# Side-chain swaps in a nanobody against a Chloroflexota methyltransferase

The target was methylated-DNA--protein-cysteine methyltransferase from Chloroflexota: MKISVTRVSATPLGPVWVAVGEKGLLAVHTHGEQDAFLGDLQRRFPQAEIAWDTPPALAAGRQIQEYLSGEREQFDIPIDWSVLTPFQRAVLQQTFAIPRGETRTYGEIAAAVGKPRAARAVGRAQATNPMPIVIPCHRVVARDGSLHGYGGFNGLETKAWLLRLEGALE

The starting nanobody, numbered sequentially rather than by an antibody scheme: EVQLVESGGGLVQPGGSLTLSCAASGFDFSSSMMAWYRQAPGKKRELVAAINKRGIPLYMDSVKGRFTISRDNAKNSVYLQMNSLRAEDTAVYYCARYSVGERSEISWGQGTLVTVSS

Every structure and binding outcome here came from computation, not from measurement.

1. The first round tried N52V+Y59Q+G101Y. In the binder's CDR2, N52 rested against target S69 and Y59 grazed target N154 and E157, while G101 in CDR3 brushed target Q65. The variant's affinity was estimated to be far lower than the starting design's, so the swaps were dropped. It could not be placed reliably on the target, leaving no way to single out a cause.

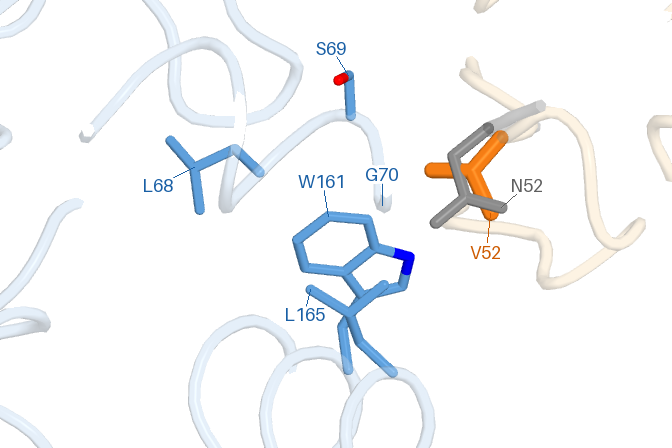
N52V near target L68, S69 and G70, with the old side chain gray, the new one orange and target residues blue. Each close-up shows one of several predicted models, with close polar atoms joined by dashes; the description keeps to bonds found in a majority of the models.

2. Next came K53H+L58V+V100N. Binder K53 made a backbone-to-backbone hydrogen bond with target S69 and lay along S69, G70 and E71. Binder L58 sat against target P12, E157 and W161, and V100 skimmed target Q65 and E71. In predicted binding, the starting design kept a large advantage. No dependable complex emerged. Valine may have been too short at 58, but it was not tested alone.

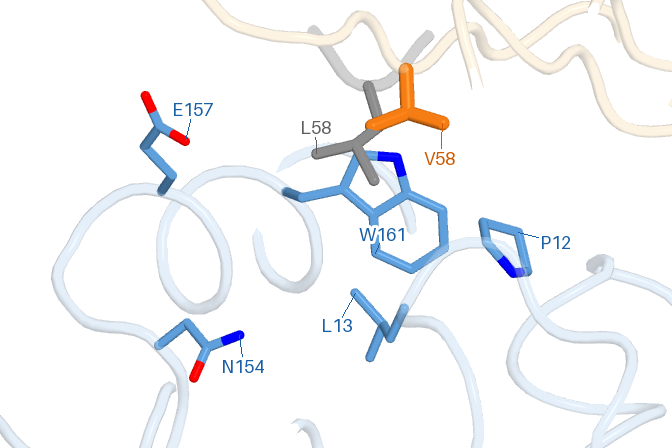
L58V beside target P12, E157 and W161.

3. G101Q put a side chain on the CDR3 glycine that brushed target Q65. The prediction was that this binder might well hold on less avidly, and it was discarded. Q101 only grazed target R62. Binder R54 gained a hydrogen bond to the backbone of target L165, but K53, R54 and S104 lost their packing against target S69, G70 and A10, respectively. Glycine's flexibility may have helped the loops settle.

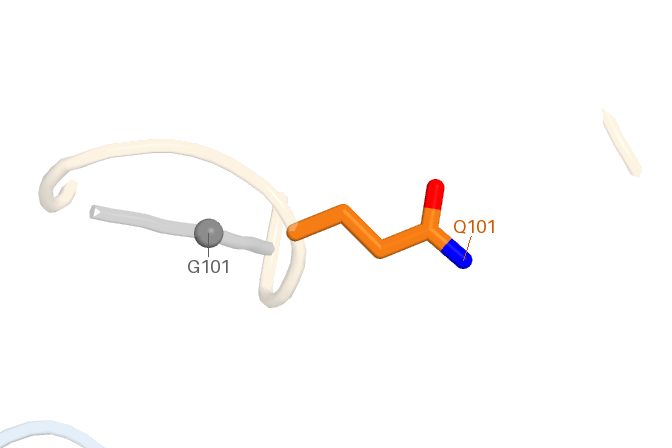
G101Q, with no target residue close enough to be drawn.

4. N52S shortened the CDR2 residue resting on target S69. Computed affinity came out about level, and the starting design stayed. S52 had only a faint contact with target L165, and binder A50, K53 and R54 stopped packing against target P12, S69 and G70, respectively. A small polar residue seemed tolerable here, though the contacts did not explain why those losses cost so little.

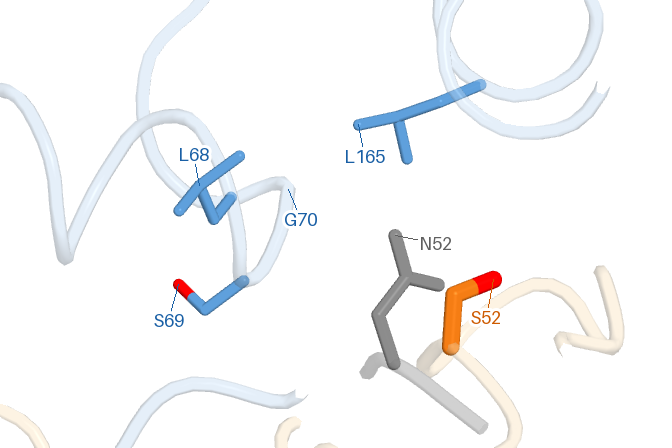
N52S with target L68, S69, G70 and L165.

5. Y59H+Y98R+S104N changed one peripheral CDR2 residue and two CDR3 contacts. Y59 grazed target N154 and E157, Y98 lay across target A10, T11 and P12, and S104 hydrogen-bonded to the backbone of target S9 and A10. The modelled verdict was a badly impaired binder, which was not kept. Its placement was uncertain. One plausible cost was putting charged arginine against a largely nonpolar stretch of loop.

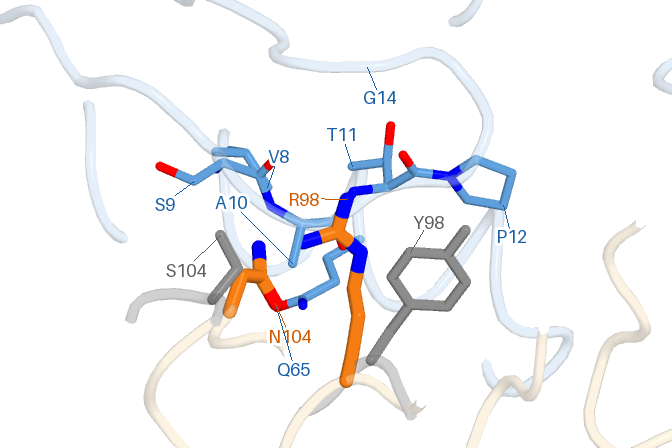
S104N and Y98R near target S9, A10, T11 and P12, with the variant laid onto the earlier design's pose.

6. K53Q+L58W replaced the binder lysine lying along target S69 to E71 and the leucine against target P12, E157 and W161. Estimated affinity fell far below that of the starting design, which remained the best design so far. There was no trustworthy pose to inspect. Tryptophan could have been too bulky, or losing the positive charge near target E71 could have mattered.

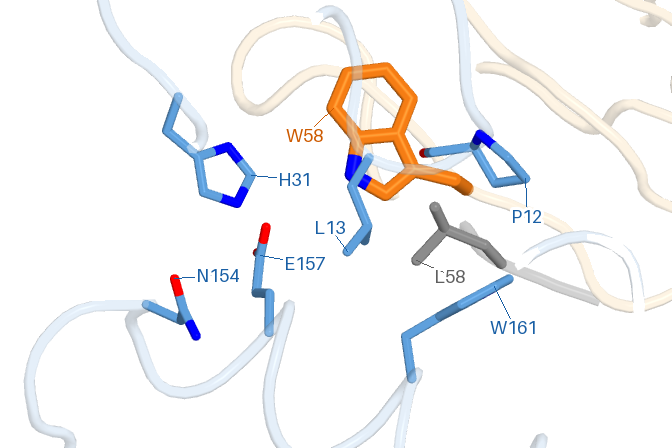
L58W among target P12, L13, E157 and W161.

7. N52L+L58M+V100Y altered the binder's contacts with target S69 (from N52), with P12, E157 and W161 (from L58), and more lightly with Q65 and E71 (from V100). The computed comparison went heavily to the best design so far. The variant found no convincing position and was dropped. Leucine at 52 may have suited the nearby polar backbone poorly, although either partner swap could also have been responsible.

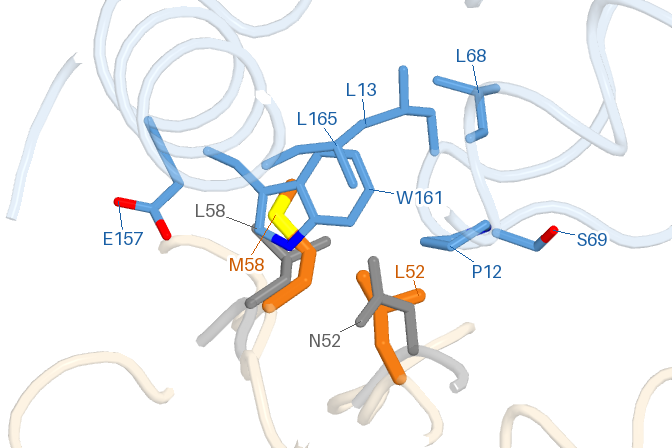
L58M and N52L with target P12, L68, S69 and W161.

8. E102P changed a CDR3 glutamate that had no lasting contact with the target. With it, the binder was predicted to bind more avidly, and this became the best design so far. P102 only grazed the target's L58. Meanwhile binder R54 and L58 lost packing against target G70 and E157, respectively, and S104 lost its hydrogen bond to target S9. The contacts thus did not explain the gain. Proline restricts the backbone and may have held CDR3 in a useful shape.

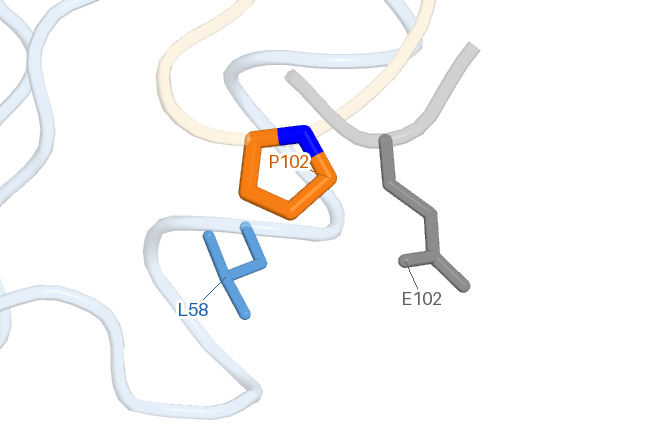
E102P beside the target's L58.

9. S99L+G101H+E105N was built on the E102P design. The backbone of binder S99 hydrogen-bonded to target Q65, G101 brushed that same residue, and E105 skimmed target A10. Predicted affinity was sharply down, and the swaps were set aside. No reliable pose was found. Larger side chains at 99 and 101 might have crowded the approach to Q65, which would fit the result for G101Q.

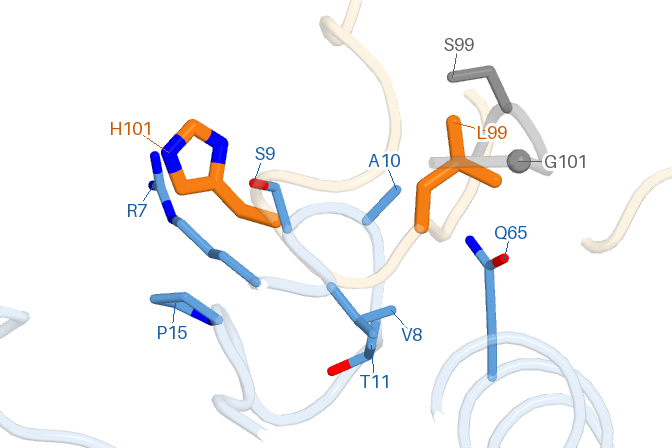
S99L and G101H near target S9, A10 and Q65, with the variant laid onto the earlier design's pose.

10. M33R+Y98L changed two binder residues that shared target P12. M33 in CDR1 also touched target S69, and Y98 also covered target A10 and T11. The computed verdict was a much weaker binder, so neither swap was carried on. With no credible complex, the reason could only be inferred: a charge beside P12 and the loss of an aromatic ring might each have disrupted nonpolar packing.

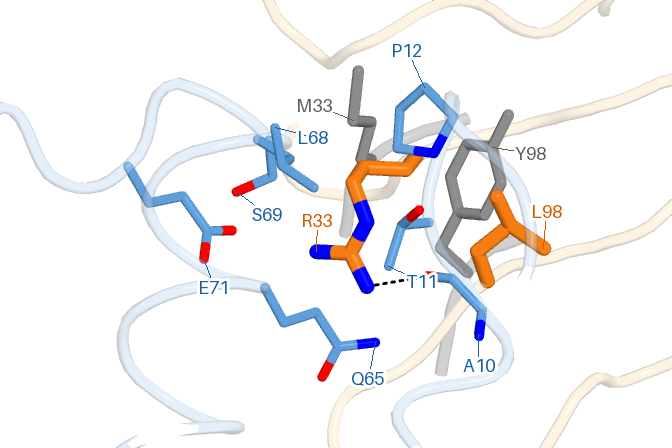
M33R and Y98L with target A10, T11, P12 and S69.

11. Y98T+I106L replaced the CDR3 tyrosine over target A10 to P12 and the isoleucine against target A10. Affinity was estimated to be lower than for the best design so far, which stood. The binder shifted, leaving T98 in light contact with target S9, A10, T11 and Q65, and L106 with no stable partner. Binder M33 picked up target T11 and Q65, and Y37 picked up target A10, but S99 and S104 lost their hydrogen bonds to Q65. Threonine probably could not replace the ring's broad surface, though I106L may have contributed.

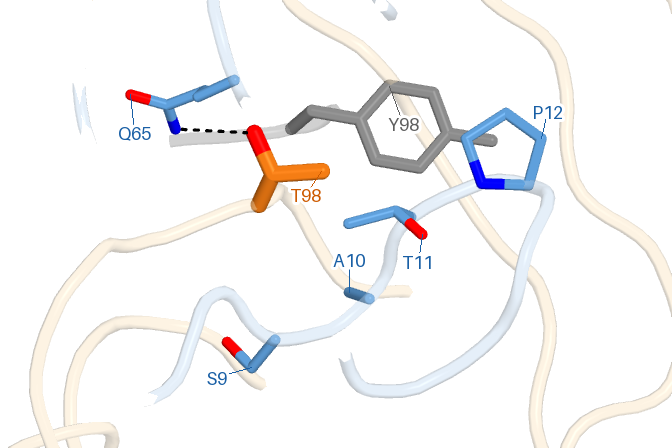
Y98T with target S9, A10, T11, P12 and Q65.

12. The next round was N52H+Y98V+P102I. At this stage binder N52 hydrogen-bonded to the backbone of target S69, Y98 still covered target A10 to P12, and P102 grazed target L58. Predicted binding strongly favored the best design so far, which was retained. The variant could not be positioned with confidence. It gave up an amide, an aromatic ring and the helpful proline together, and any of those could have mattered.

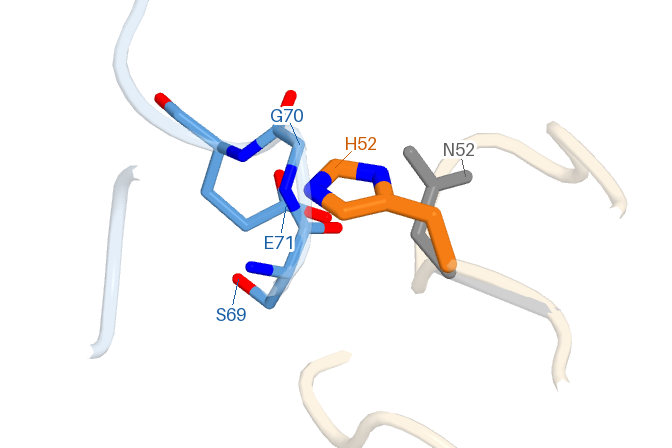
N52H near target S69, G70 and E71, with the variant laid onto the earlier design's pose.

13. R54S removed a CDR2 arginine that hydrogen-bonded to the backbone of target G70. The resulting binder was expected to bind less avidly, so arginine stayed. S54 made no persistent target contact, and binder S104 lost its hydrogen bond to target Q65. Serine was probably too short to reach, and it offered no positive charge to an acidic target loop.

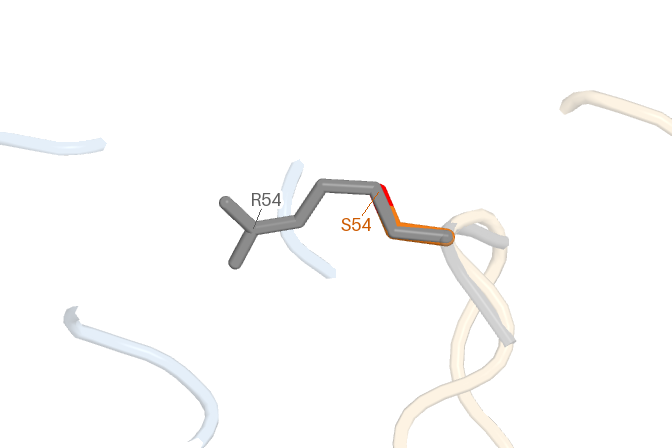
R54S, with the old binder laid onto the new pose and no target residue close enough to be drawn.

14. M33A+N52L+Y98H touched all three CDRs. M33 had leaned on target P12 and S69, N52 had bonded to the S69 backbone, and Y98 had covered target A10 to P12. Computed affinity dropped steeply, and the variant was discarded. No well-defined complex resulted. Thinner packing around P12 and a lost hydrogen bond were both reasonable suspects.

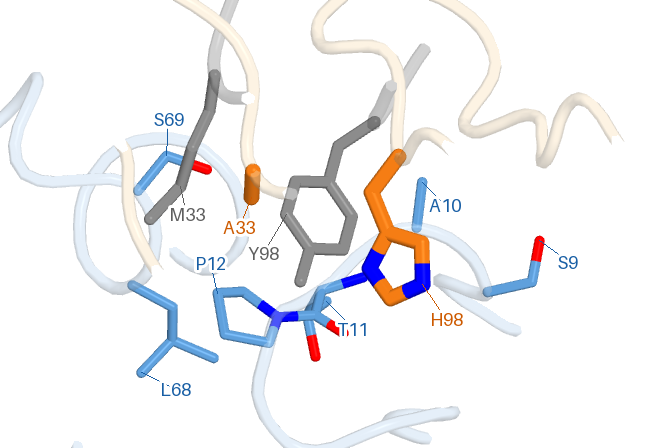
Y98H and M33A with target A10, P12, L68 and S69.

15. K53R+L58Y+S99G followed. In the E102P design, binder K53 formed a salt bridge with target E71, binder L58 sat against target W161 and L165, and the S99 backbone bonded to target Q65. The modelled verdict was a greatly improved binder, and all three swaps were carried forward. R53 kept the salt bridge, G99 kept the backbone bond, and Y58 only brushed W161. The new packing appeared in CDR3, with P102 against target R62 and R103 against target L58. Glycine may have let that loop settle onto the target helix, but no swap was isolated.

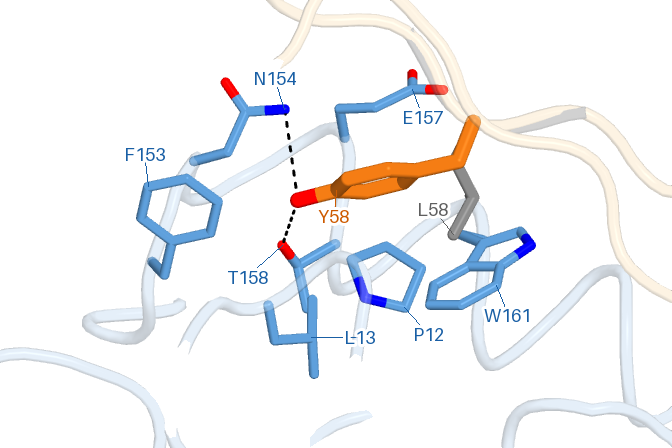
L58Y among target P12, L13, N154, T158 and W161, with the old binder laid onto the new pose.

16. R53T+Y59V replaced the binder arginine paired with target E71 and a tyrosine that by then had no regular target contact. Estimated affinity was higher than for the best design so far, and both swaps were kept. T53 nestled against target S69, hydrogen-bonded to its backbone through both main chain and side chain, and also bonded to E71. V59 grazed target N154 and E157. Binder N52 gained a bond to the backbone of target L68 and I56 packed against target R164, although D61 came near the like-charged target E157. Close hydrogen bonding may have outweighed the lost salt bridge, but Y59V could share the credit.

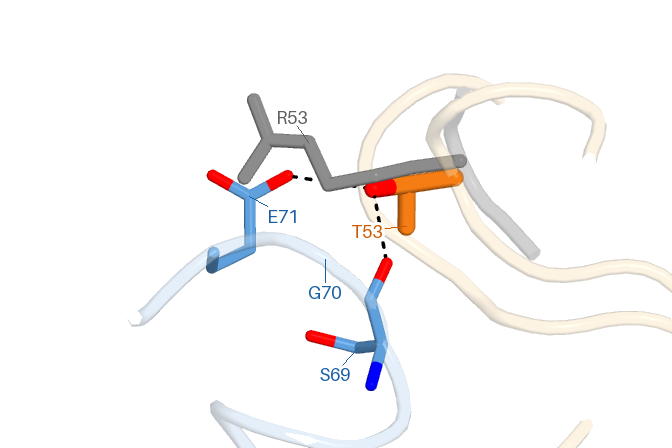
R53T with target S69, G70 and E71.

The best design overall carried K53T+L58Y+Y59V+S99G+E102P and was predicted to bind far better than the start: EVQLVESGGGLVQPGGSLTLSCAASGFDFSSSMMAWYRQAPGKKRELVAAINTRGIPYVMDSVKGRFTISRDNAKNSVYLQMNSLRAEDTAVYYCARYGVGPRSEISWGQGTLVTVSS

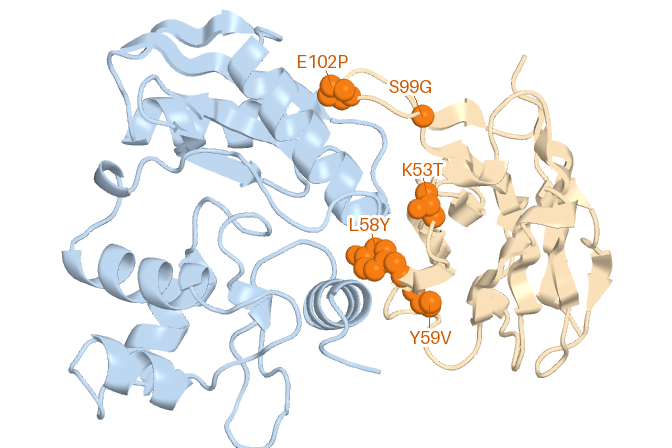
The whole final complex, with the target pale blue, the binder pale orange and side chains that differ from the start as orange spheres.

For this target, the predictions favored nonpolar and aromatic cover over the A10 to P12 loop, supplied by binder M33, L47, A50, Y98 and I106. Along target L68 to E71 they favored hydrogen bonding: a small polar residue at binder 52, threonine at 53 and a long arginine at 54, which ended up forming a salt bridge with E71. In the final model, binder Y58 packed among target P12, L13, E157 and W161 and hydrogen-bonded to target N154 and T158. Nearby, binder I56 and M60 added packing, and K64 paired with target E157.

In CDR3, the predictions favored glycines at 99 and 101, whose backbones bonded to target Q65, followed by proline at 102 against the target helix and R103 paired with target D53. They disfavored serine at 54 and glutamine at 101, each tested alone. Every variant that replaced binder Y98 or M33, or put valine, leucine or histidine at 52, was also predicted to bind worse, though those swaps always came with others.